A valine on one strand of this bacterial ACT domain-containing protein offered a binder two holds at once: a backbone to pair with and a greasy side chain to lean against. The starting design, a 72-residue minibinder, laid its fourth strand there and rested its helix against a neighboring target helix.

Target sequence: MEMVKQFSIFMVNKPGILSRILDEFTNAKINIKALTVMDSVEHGVLRVVAENPEKMRNILSQTNIQFNETEVLSVTLPNQSGAFAAVTDKLAKAHINIAYAYVTSGAKGGKTTAILKVADVKKAMKVLKTTGSPSDDRRFAERRTHAARRG

Starting binder: GSSRTREIEAPVESKKGEGRATAKFDLDSRKVKIRIPNNGDREVVVNATLPRPPEEAIEIVKKLMKLLANID

Structure prediction before any mutation:
């Protein structure tokens, strides 16, 4: 697992803007580790984790498109049912709010890459890296779910 | 059964050869799962929430297929 840079690309409600962004990525041969598209009522957001953040930044800076960069947690999981839920449960027990998450799955028997936006990536990495399975006691369940995380 | 799912497929090319990408787009949630077989060796699966107009969503899915197929 690692801390990686995510690019959040903000698209106005214009036909073809997302389509043009994806063409730019394809033409520049951007290597994508994970991506998600989120469409709201007035705006869309493309979230992308690129293998080369400098290359991504250069391409986006040459366009007239609003974007930001943020640090996110990248977790490699076995591609099996319940693997992602286990990660989110561990973070919830440690009172780490997840603002959003998305996954990109590999082939059968391969790997799943999960991207999680959390406030403190280093804390989340520590929780997931240590022996989290024996340290979680059911009597801490109330603290585990710490007031309905709101993103 | 009658589901609110659209199926999308397109040919794709990668450095490892050609394949056929597929996707299922759920009209209610506007979520899509994109599957790109890499010449039978492995698959890349990406989930996304797409734009509201179905025609725009289908165009985006096809471009995502092309992008994901050309990743090293």
């Amino acid at each position: 697992m690692e801390m990686v840079k995510q690019f959040s690309i903000f698209m106005v409600n214009k036909p073809g803007i997302l389509s043009r962004i994806l063409d730019e990525f394809t033409n520049a041969k951007i290597n994508i580790k994970a991506l998600t598209v989120m469409d709201s009522v007035e705006h869309g957001v493309l979230r992308v984790v690129a293998e080369n953040p400098e290359k991504m930044r250069n391409i986006l800076s040459q366009t007239n498109i609003q974007f930001n960069e943020t640090e996110v947690l990248s977790v490699t999981l076995p591609n099996q049912s319940g693997a992602f839920a286990a990660v989110t449960d561990k973070l919830a027990k440690a009172h780490i709010n997840i603002a959003y998450a998305y996954v990109t799955s590999g082939a059968k028997g391969g790997k799943t890459t999960a991207i999680l936006k959390v406030a403190d990536v280093k804390k989340a990495m520590k929780v997931l890296k240590t022996t989290g399975s024996p340290s979680d006691d059911r009597r801490f369940a109330e603290r585990r779910t710490h007031a309905a995380r709101r993103g | 059964g009658s589901s609110r799912t659209r199926e999308i497929e397109a040919p794709v090319e990668s450095k490892k050869g050609e394949g056929r990408a597929t996707a299922k787009f759920d009209l209610d949630s506007r979520k899509v799962k994109i599957r790109i077989p890499n010449n039978g060796d492995r698959e890349v699966v990406v989930n996304a929430t797409l734009p509201r107009p179905p025609e725009e969503a289908i165009e985006i899915v096809k471009k995502l297929m092309k992008l994901l197929a050309n990743i090293d």

All structures and binding changes here were predicted by computer, not measured. Each mutant was made from the working design, the best so far, and replaced it only by ranking better.

## Mutant 1: N47F

Binder Asn47, on the fourth strand, grazed target Thr36. With phenylalanine there, the design ranked worse. Phe47 made a backbone hydrogen bond to Thr36, and nearby binder residues gained contacts with target Asp39 and Ser40, so the contacts did not explain the drop.

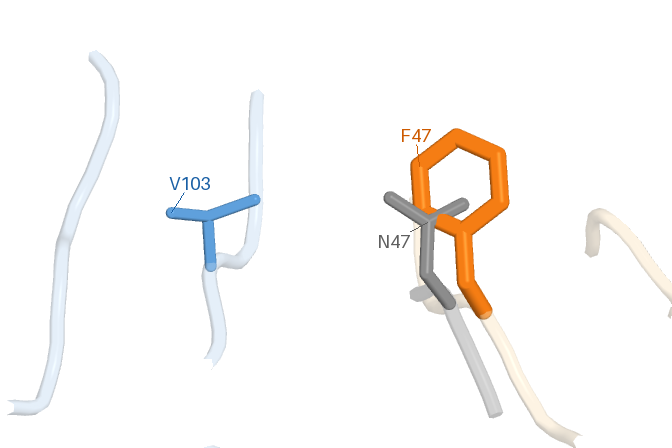
N47F beside target Val103, with the old side chain gray, the new one orange and the target blue. Here and below, any dashes link polar atoms that lie close in one sampled model; the text goes by what most predictions agree on, which may be fewer bonds.

## Mutant 2: R30G/E43S/E59K

In the binder, third-strand Arg30 formed a salt bridge with target Asp39, fourth-strand Glu43 lay against Ala107, and helical Glu59 brushed Ser19. The trio ranked worse. Only a faint contact from Ser43 to target Asn79 remained at these positions, and the binder shifted, with its Arg52 taking over the bridge. Glycine may have loosened the strand, though no mutation could be blamed alone.

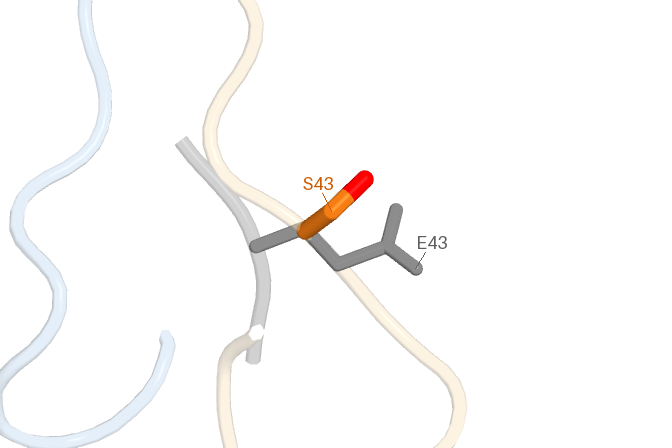
E43S, with the old binder overlaid on the new pose and no target residue near enough to draw.

## Mutant 3: V45A

Binder Val45 paired its strand backbone with that of target Ser105. Trimming it to alanine left the ranking about the same. Ala45 only skimmed target residues 103 to 105, but a new backbone bond from binder Thr49 to Asp39 may have compensated.

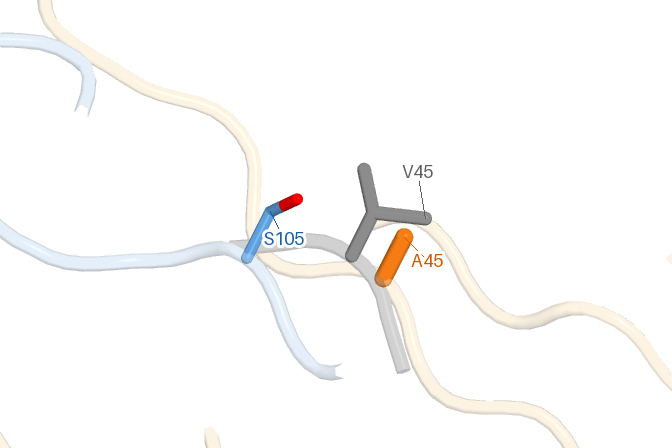
V45A beside target Ser105.

## Mutant 4: R52M

Arg52, in the loop before the binder's helix, lightly touched target Val41. Methionine ranked worse. It settled against target Pro15, but probably gave up a useful positive charge near Asp39.

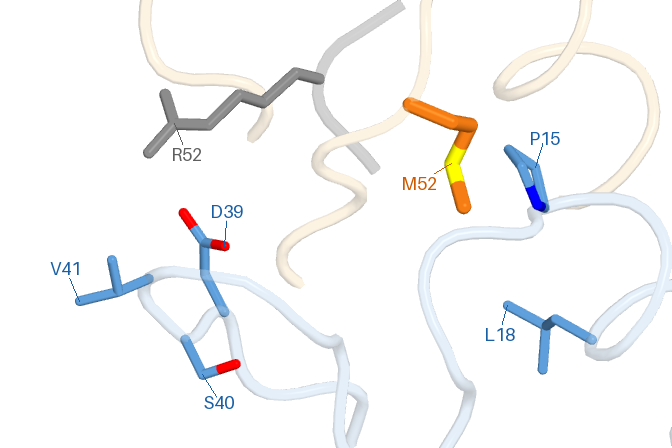
R52M among target Pro15, Leu18, Asp39, Ser40 and Val41.

## Mutant 5: K66Q

Lys66, on the binder's helix, leaned on target Thr26. The glutamine mutant ranked worse. Gln66 found no lasting partner, and binder Ile60 lost target Leu22. Lysine's long hydrocarbon stem may have suited this spot better than a shorter amide.

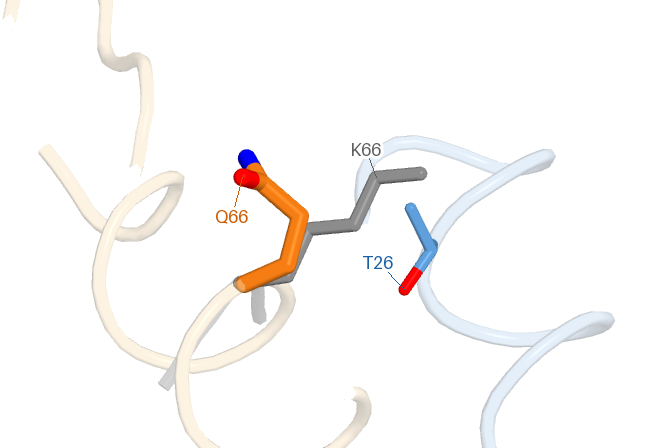
K66Q beside target Thr26.

## Mutant 6: R42Y/D72E

Binder Arg42, on the fourth strand, had no stable contact, while terminal Asp72 grazed target Asn31. This pair ranked far worse. Tyr42 met target Ala107, but Glu72 sat close to target Glu51. Repulsion between the acids was a plausible cause, though the tyrosine could also have contributed.

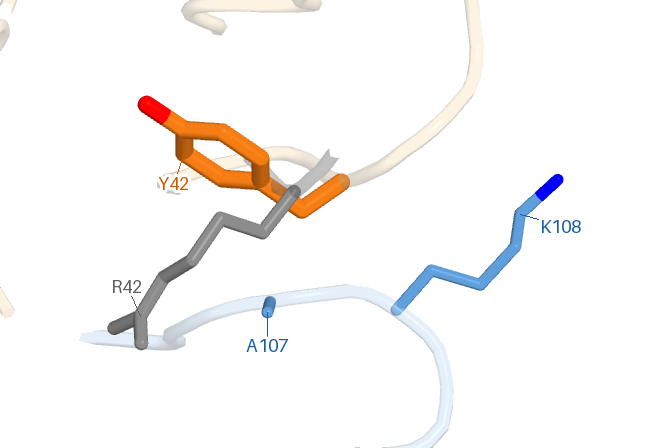
R42Y near target Ala107 and Lys108.

## Mutant 7: K66I

Binder Lys66, resting on target Thr26, next became isoleucine. The ranking hardly moved. Ile66 only brushed Thr26, yet fared better than glutamine had, suggesting that nonpolar character mattered more here than charge.

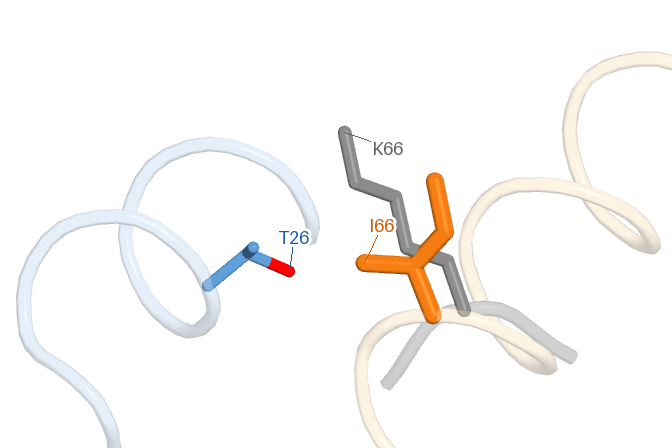
K66I beside target Thr26.

## Mutant 8: V45T/P51K

Binder Val45 shared a backbone bond with target Ser105, and loop residue Pro51 just reached Asp39. The mutant ranked better and became the working design.

Thr45 kept the Ser105 bond, while Lys51 made a backbone hydrogen bond to Asp39 and lay along Asp39 and Ser40. Binder Thr49, Leu50 and Arg52 gained contacts with target Asp39, Val37 and Asn13, respectively. Proline restricts the backbone and lacks an amide hydrogen, so removing it may have let the strand pairing extend, although P51K was never tested alone.

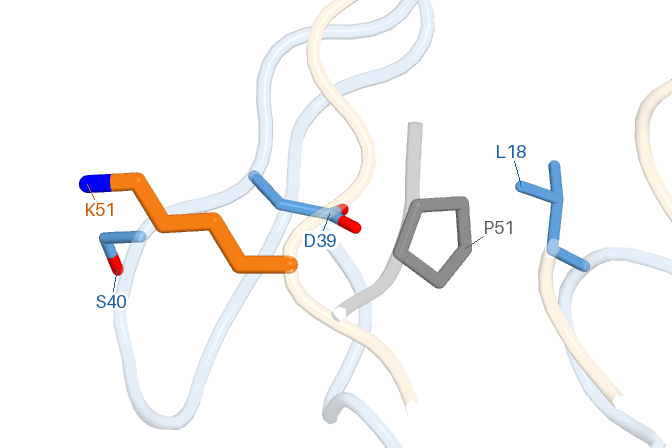
P51K near target Leu18, Asp39 and Ser40.

## Mutant 9: N38T/A48W/K51R

Binder Asn38, on the third strand, had no regular partner; Ala48 sat against target Val37, and Lys51 held Asp39 and Ser40. Together the mutations ranked far worse. Thr38 stayed unengaged, Trp48 still met Val37, and Arg51 kept its neighbors but lost the backbone bond. Binder Leu50 also left Val37, perhaps crowded out by the tryptophan.

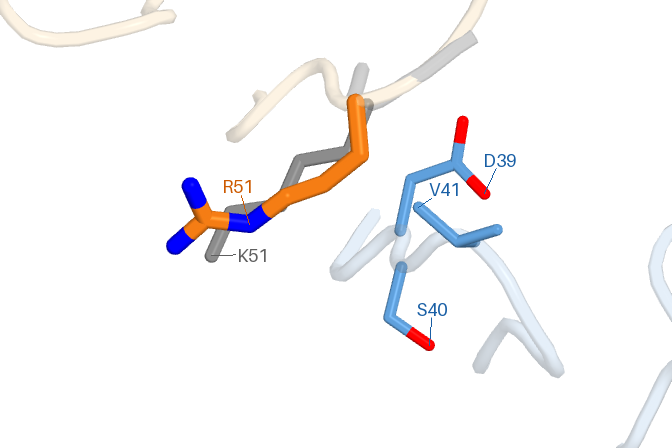
K51R near target Asp39, Ser40 and Val41.

## Mutant 10: A48M

Binder Ala48, facing target Val37 from the fourth strand, was now changed alone. Methionine ranked worse. It kept the Val37 contact, but binder Ile60 lost target Ser19, as though the long side chain had nudged the helix.

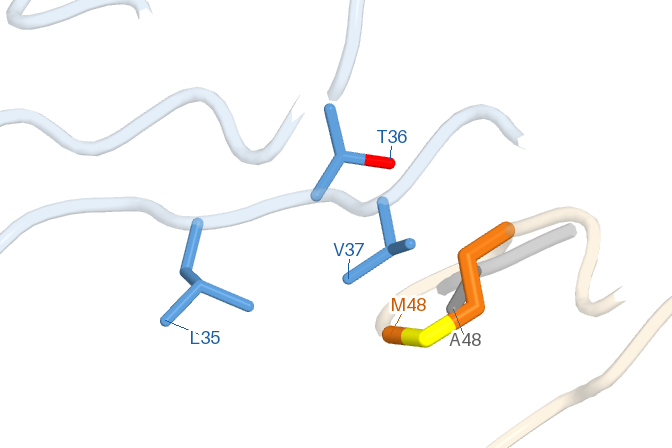
A48M against target Leu35, Thr36 and Val37.

## Mutant 11: E43Q

In the working design, binder Glu43 only skimmed target Ser105 and Gly106. Removing its charge gave about the same ranking. Gln43 touched those residues and Ala107 just as lightly, so the charge probably contributed little.

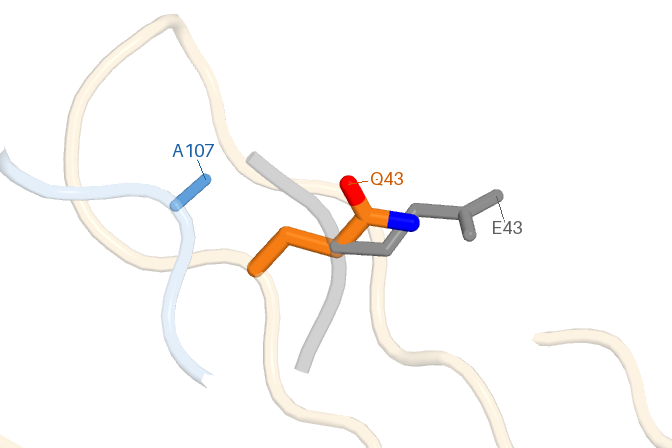
E43Q beside target Ala107.

## Mutant 12: K16A/L67T/D72H

Binder loop residue Lys16 had no lasting contact, helical Leu67 nestled against target Phe25 and Ile32, and Asp72 brushed Asn31 and Lys108. The combination ranked worse.

Ala16 remained unengaged and His72 peripheral. Thr67 kept Phe25 and hydrogen-bonded to target Thr26 and the Leu22 backbone, but lost Ile32. Binder Lys63 also lost its bond to Ser19, and Lys66 its hold on Thr26. The new polar bonds may not have repaid the lost hydrophobic packing.

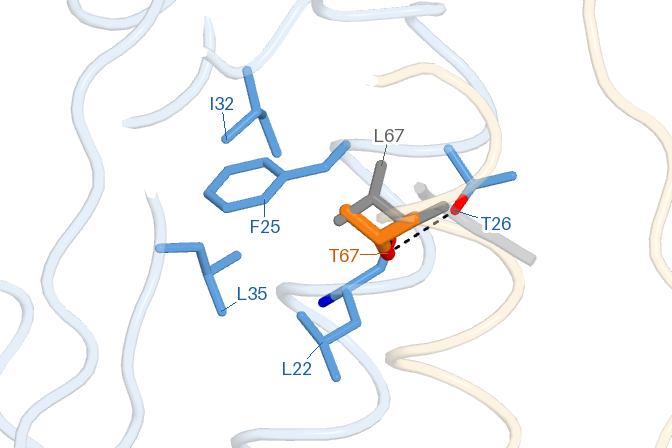
L67T among target Leu22, Phe25, Thr26, Ile32 and Leu35.

## Mutant 13: R42L/N47K/K63F

Binder Arg42 grazed the target loop around Ala107, and Asn47 made a backbone bond to Thr36. On the helix, Lys63 lay across target Leu22, hydrogen-bonded to Ser19 and formed a salt bridge with Asp23. The mutant ranked far worse and could not be placed reliably on the target. Losing so well-connected a lysine was one possible cause, but the mutations could not be separated.

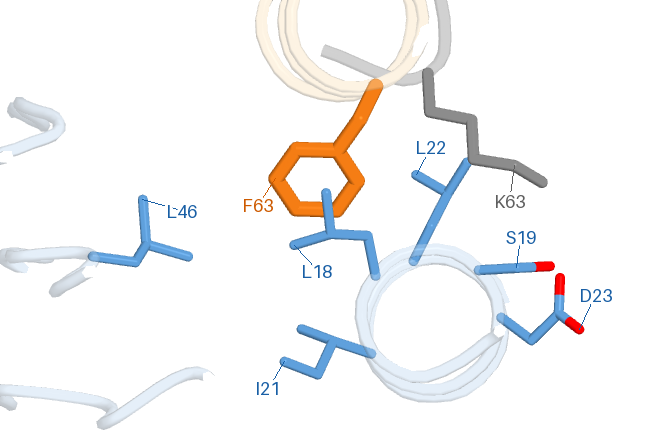
K63F with target residues including Ser19, Leu22 and Asp23.

## Mutant 14: A48V

Binder Ala48, still against target Val37, became valine. This ranked better and was carried forward. Val48 contacted target Thr36 as well as Val37. Compact, branched and at home in strands, valine probably filled the available space without the crowding suspected for methionine and tryptophan.

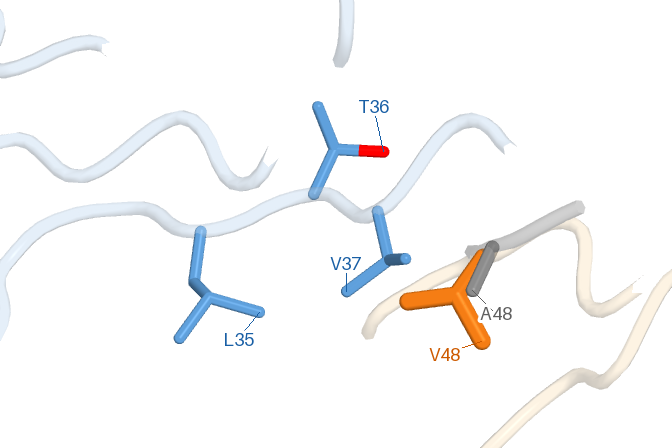
A48V against target Leu35, Thr36 and Val37.

## Mutant 15: R52E

By now binder Arg52 hydrogen-bonded to target Asn13, leaned on Leu18 and formed a salt bridge with Asp39. Reversing its charge made the design rank worse. Glu52 held nothing steadily, and the binder's strand lost packing against target Leu35, Val37 and Met38. As with methionine, the result pointed to a preference for positive charge near Asp39.

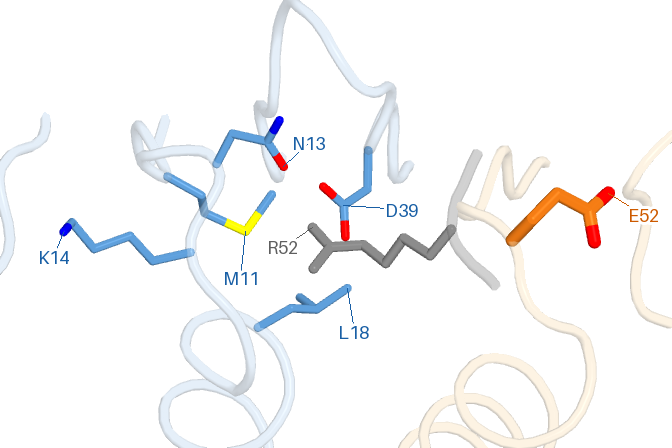
R52E among target Met11, Asn13, Lys14, Leu18 and Asp39.

## Mutant 16: V44I/N47F/N70I

On the binder's strand, Val44 brushed target Ser105 and Asn47 had its backbone bond to Thr36; late in the helix, Asn70 grazed Asn31. The mutant ranked better, and all three mutations entered the working design.

Ile44 rested on target Gly106, Phe47 kept the Thr36 bond while reaching Val103, and Ile70 lay against Thr26 and Lys29. Broader nonpolar contact likely helped. Since N47F alone had hurt the starting design, it either suited this newer background or was carried by its companions.

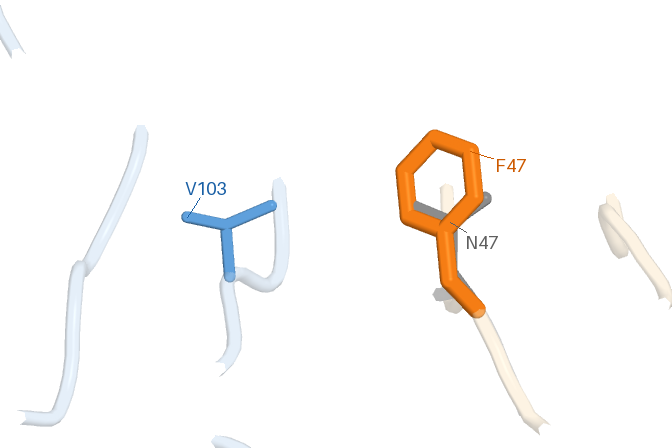
N47F beside target Val103.

## Mutant 17: V12L

Val12, on the binder's first strand, had no persistent target contact. Leucine ranked worse. It had none either, and the binder's helix actually gained contacts with target Ser19, Leu22 and Ile32, leaving the result unexplained.

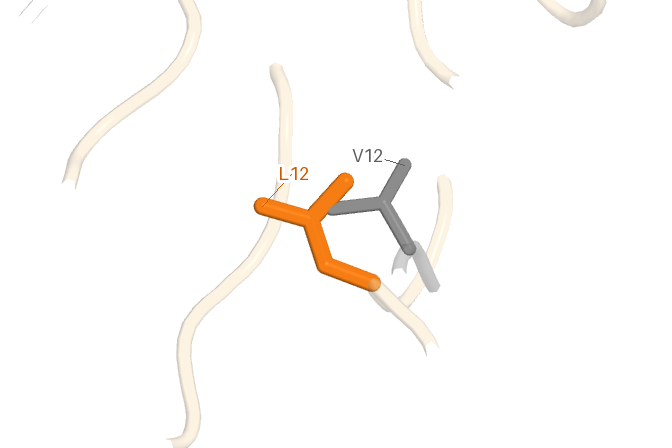
V12L, with no target residue near enough to draw.

## Mutant 18: L50K/L64T/I70N

Binder Leu50 covered target Val37 from the strand, while helical Leu64 met Leu22 and Leu35, and Ile70 met Thr26 and Lys29. With all three made polar, the design ranked far worse. No dependable binding arrangement emerged, probably because strand and helix lost hydrophobic surface together.

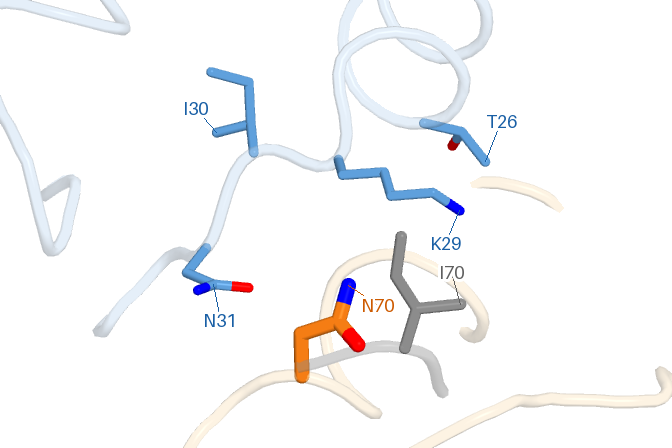
I70N near target Thr26, Lys29, Ile30 and Asn31.

## The final design

Mutant 16 was the best overall, carrying V44I/V45T/N47F/A48V/P51K/N70I. It ranked far better than the start, and its interface was predicted with confidence.

Final binder: GSSRTREIEAPVESKKGEGRATAKFDLDSRKVKIRIPNNGDREITVFVTLKRPPEEAIEIVKKLMKLLAIID

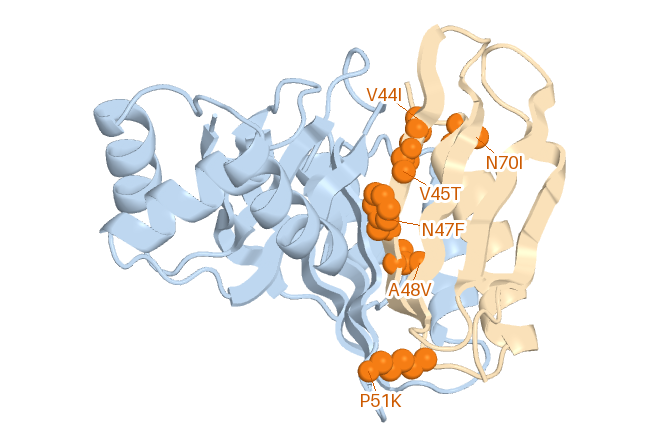
The final complex, with the target pale blue, the binder pale orange and side chains changed from the start as orange spheres.

## What this target wants

The predictions favored a binder strand secured through backbone hydrogen bonds, from positions 45, 47, 49 and 51 to target Ser105, Thr36, Val37 and Asp39. Nonpolar side chains at binder positions 44, 46, 47 and 50 accompanied that pairing, and compact valine at 48 was the one gain isolated to a single mutation. In the following loop, the favored design had lysine at 51 and arginine at 52, near target Asp39.

On the binder's helix, the predictions favored hydrophobic residues at 60, 64, 67, 70 and 71, covering the target surface around Leu18, Leu22, Phe25, Thr26 and Ile32, with binder Lys63 paired to Asp23. Positions 43 and 66 tolerated glutamine and isoleucine, respectively.

They argued against long or bulky side chains at 48, losing the positive charge at 52, and glutamine at 66. Less directly, because those mutations came in groups, they also discouraged polar residues at 50, 64 and 67, replacing Lys63, and extending an acid toward target Glu51.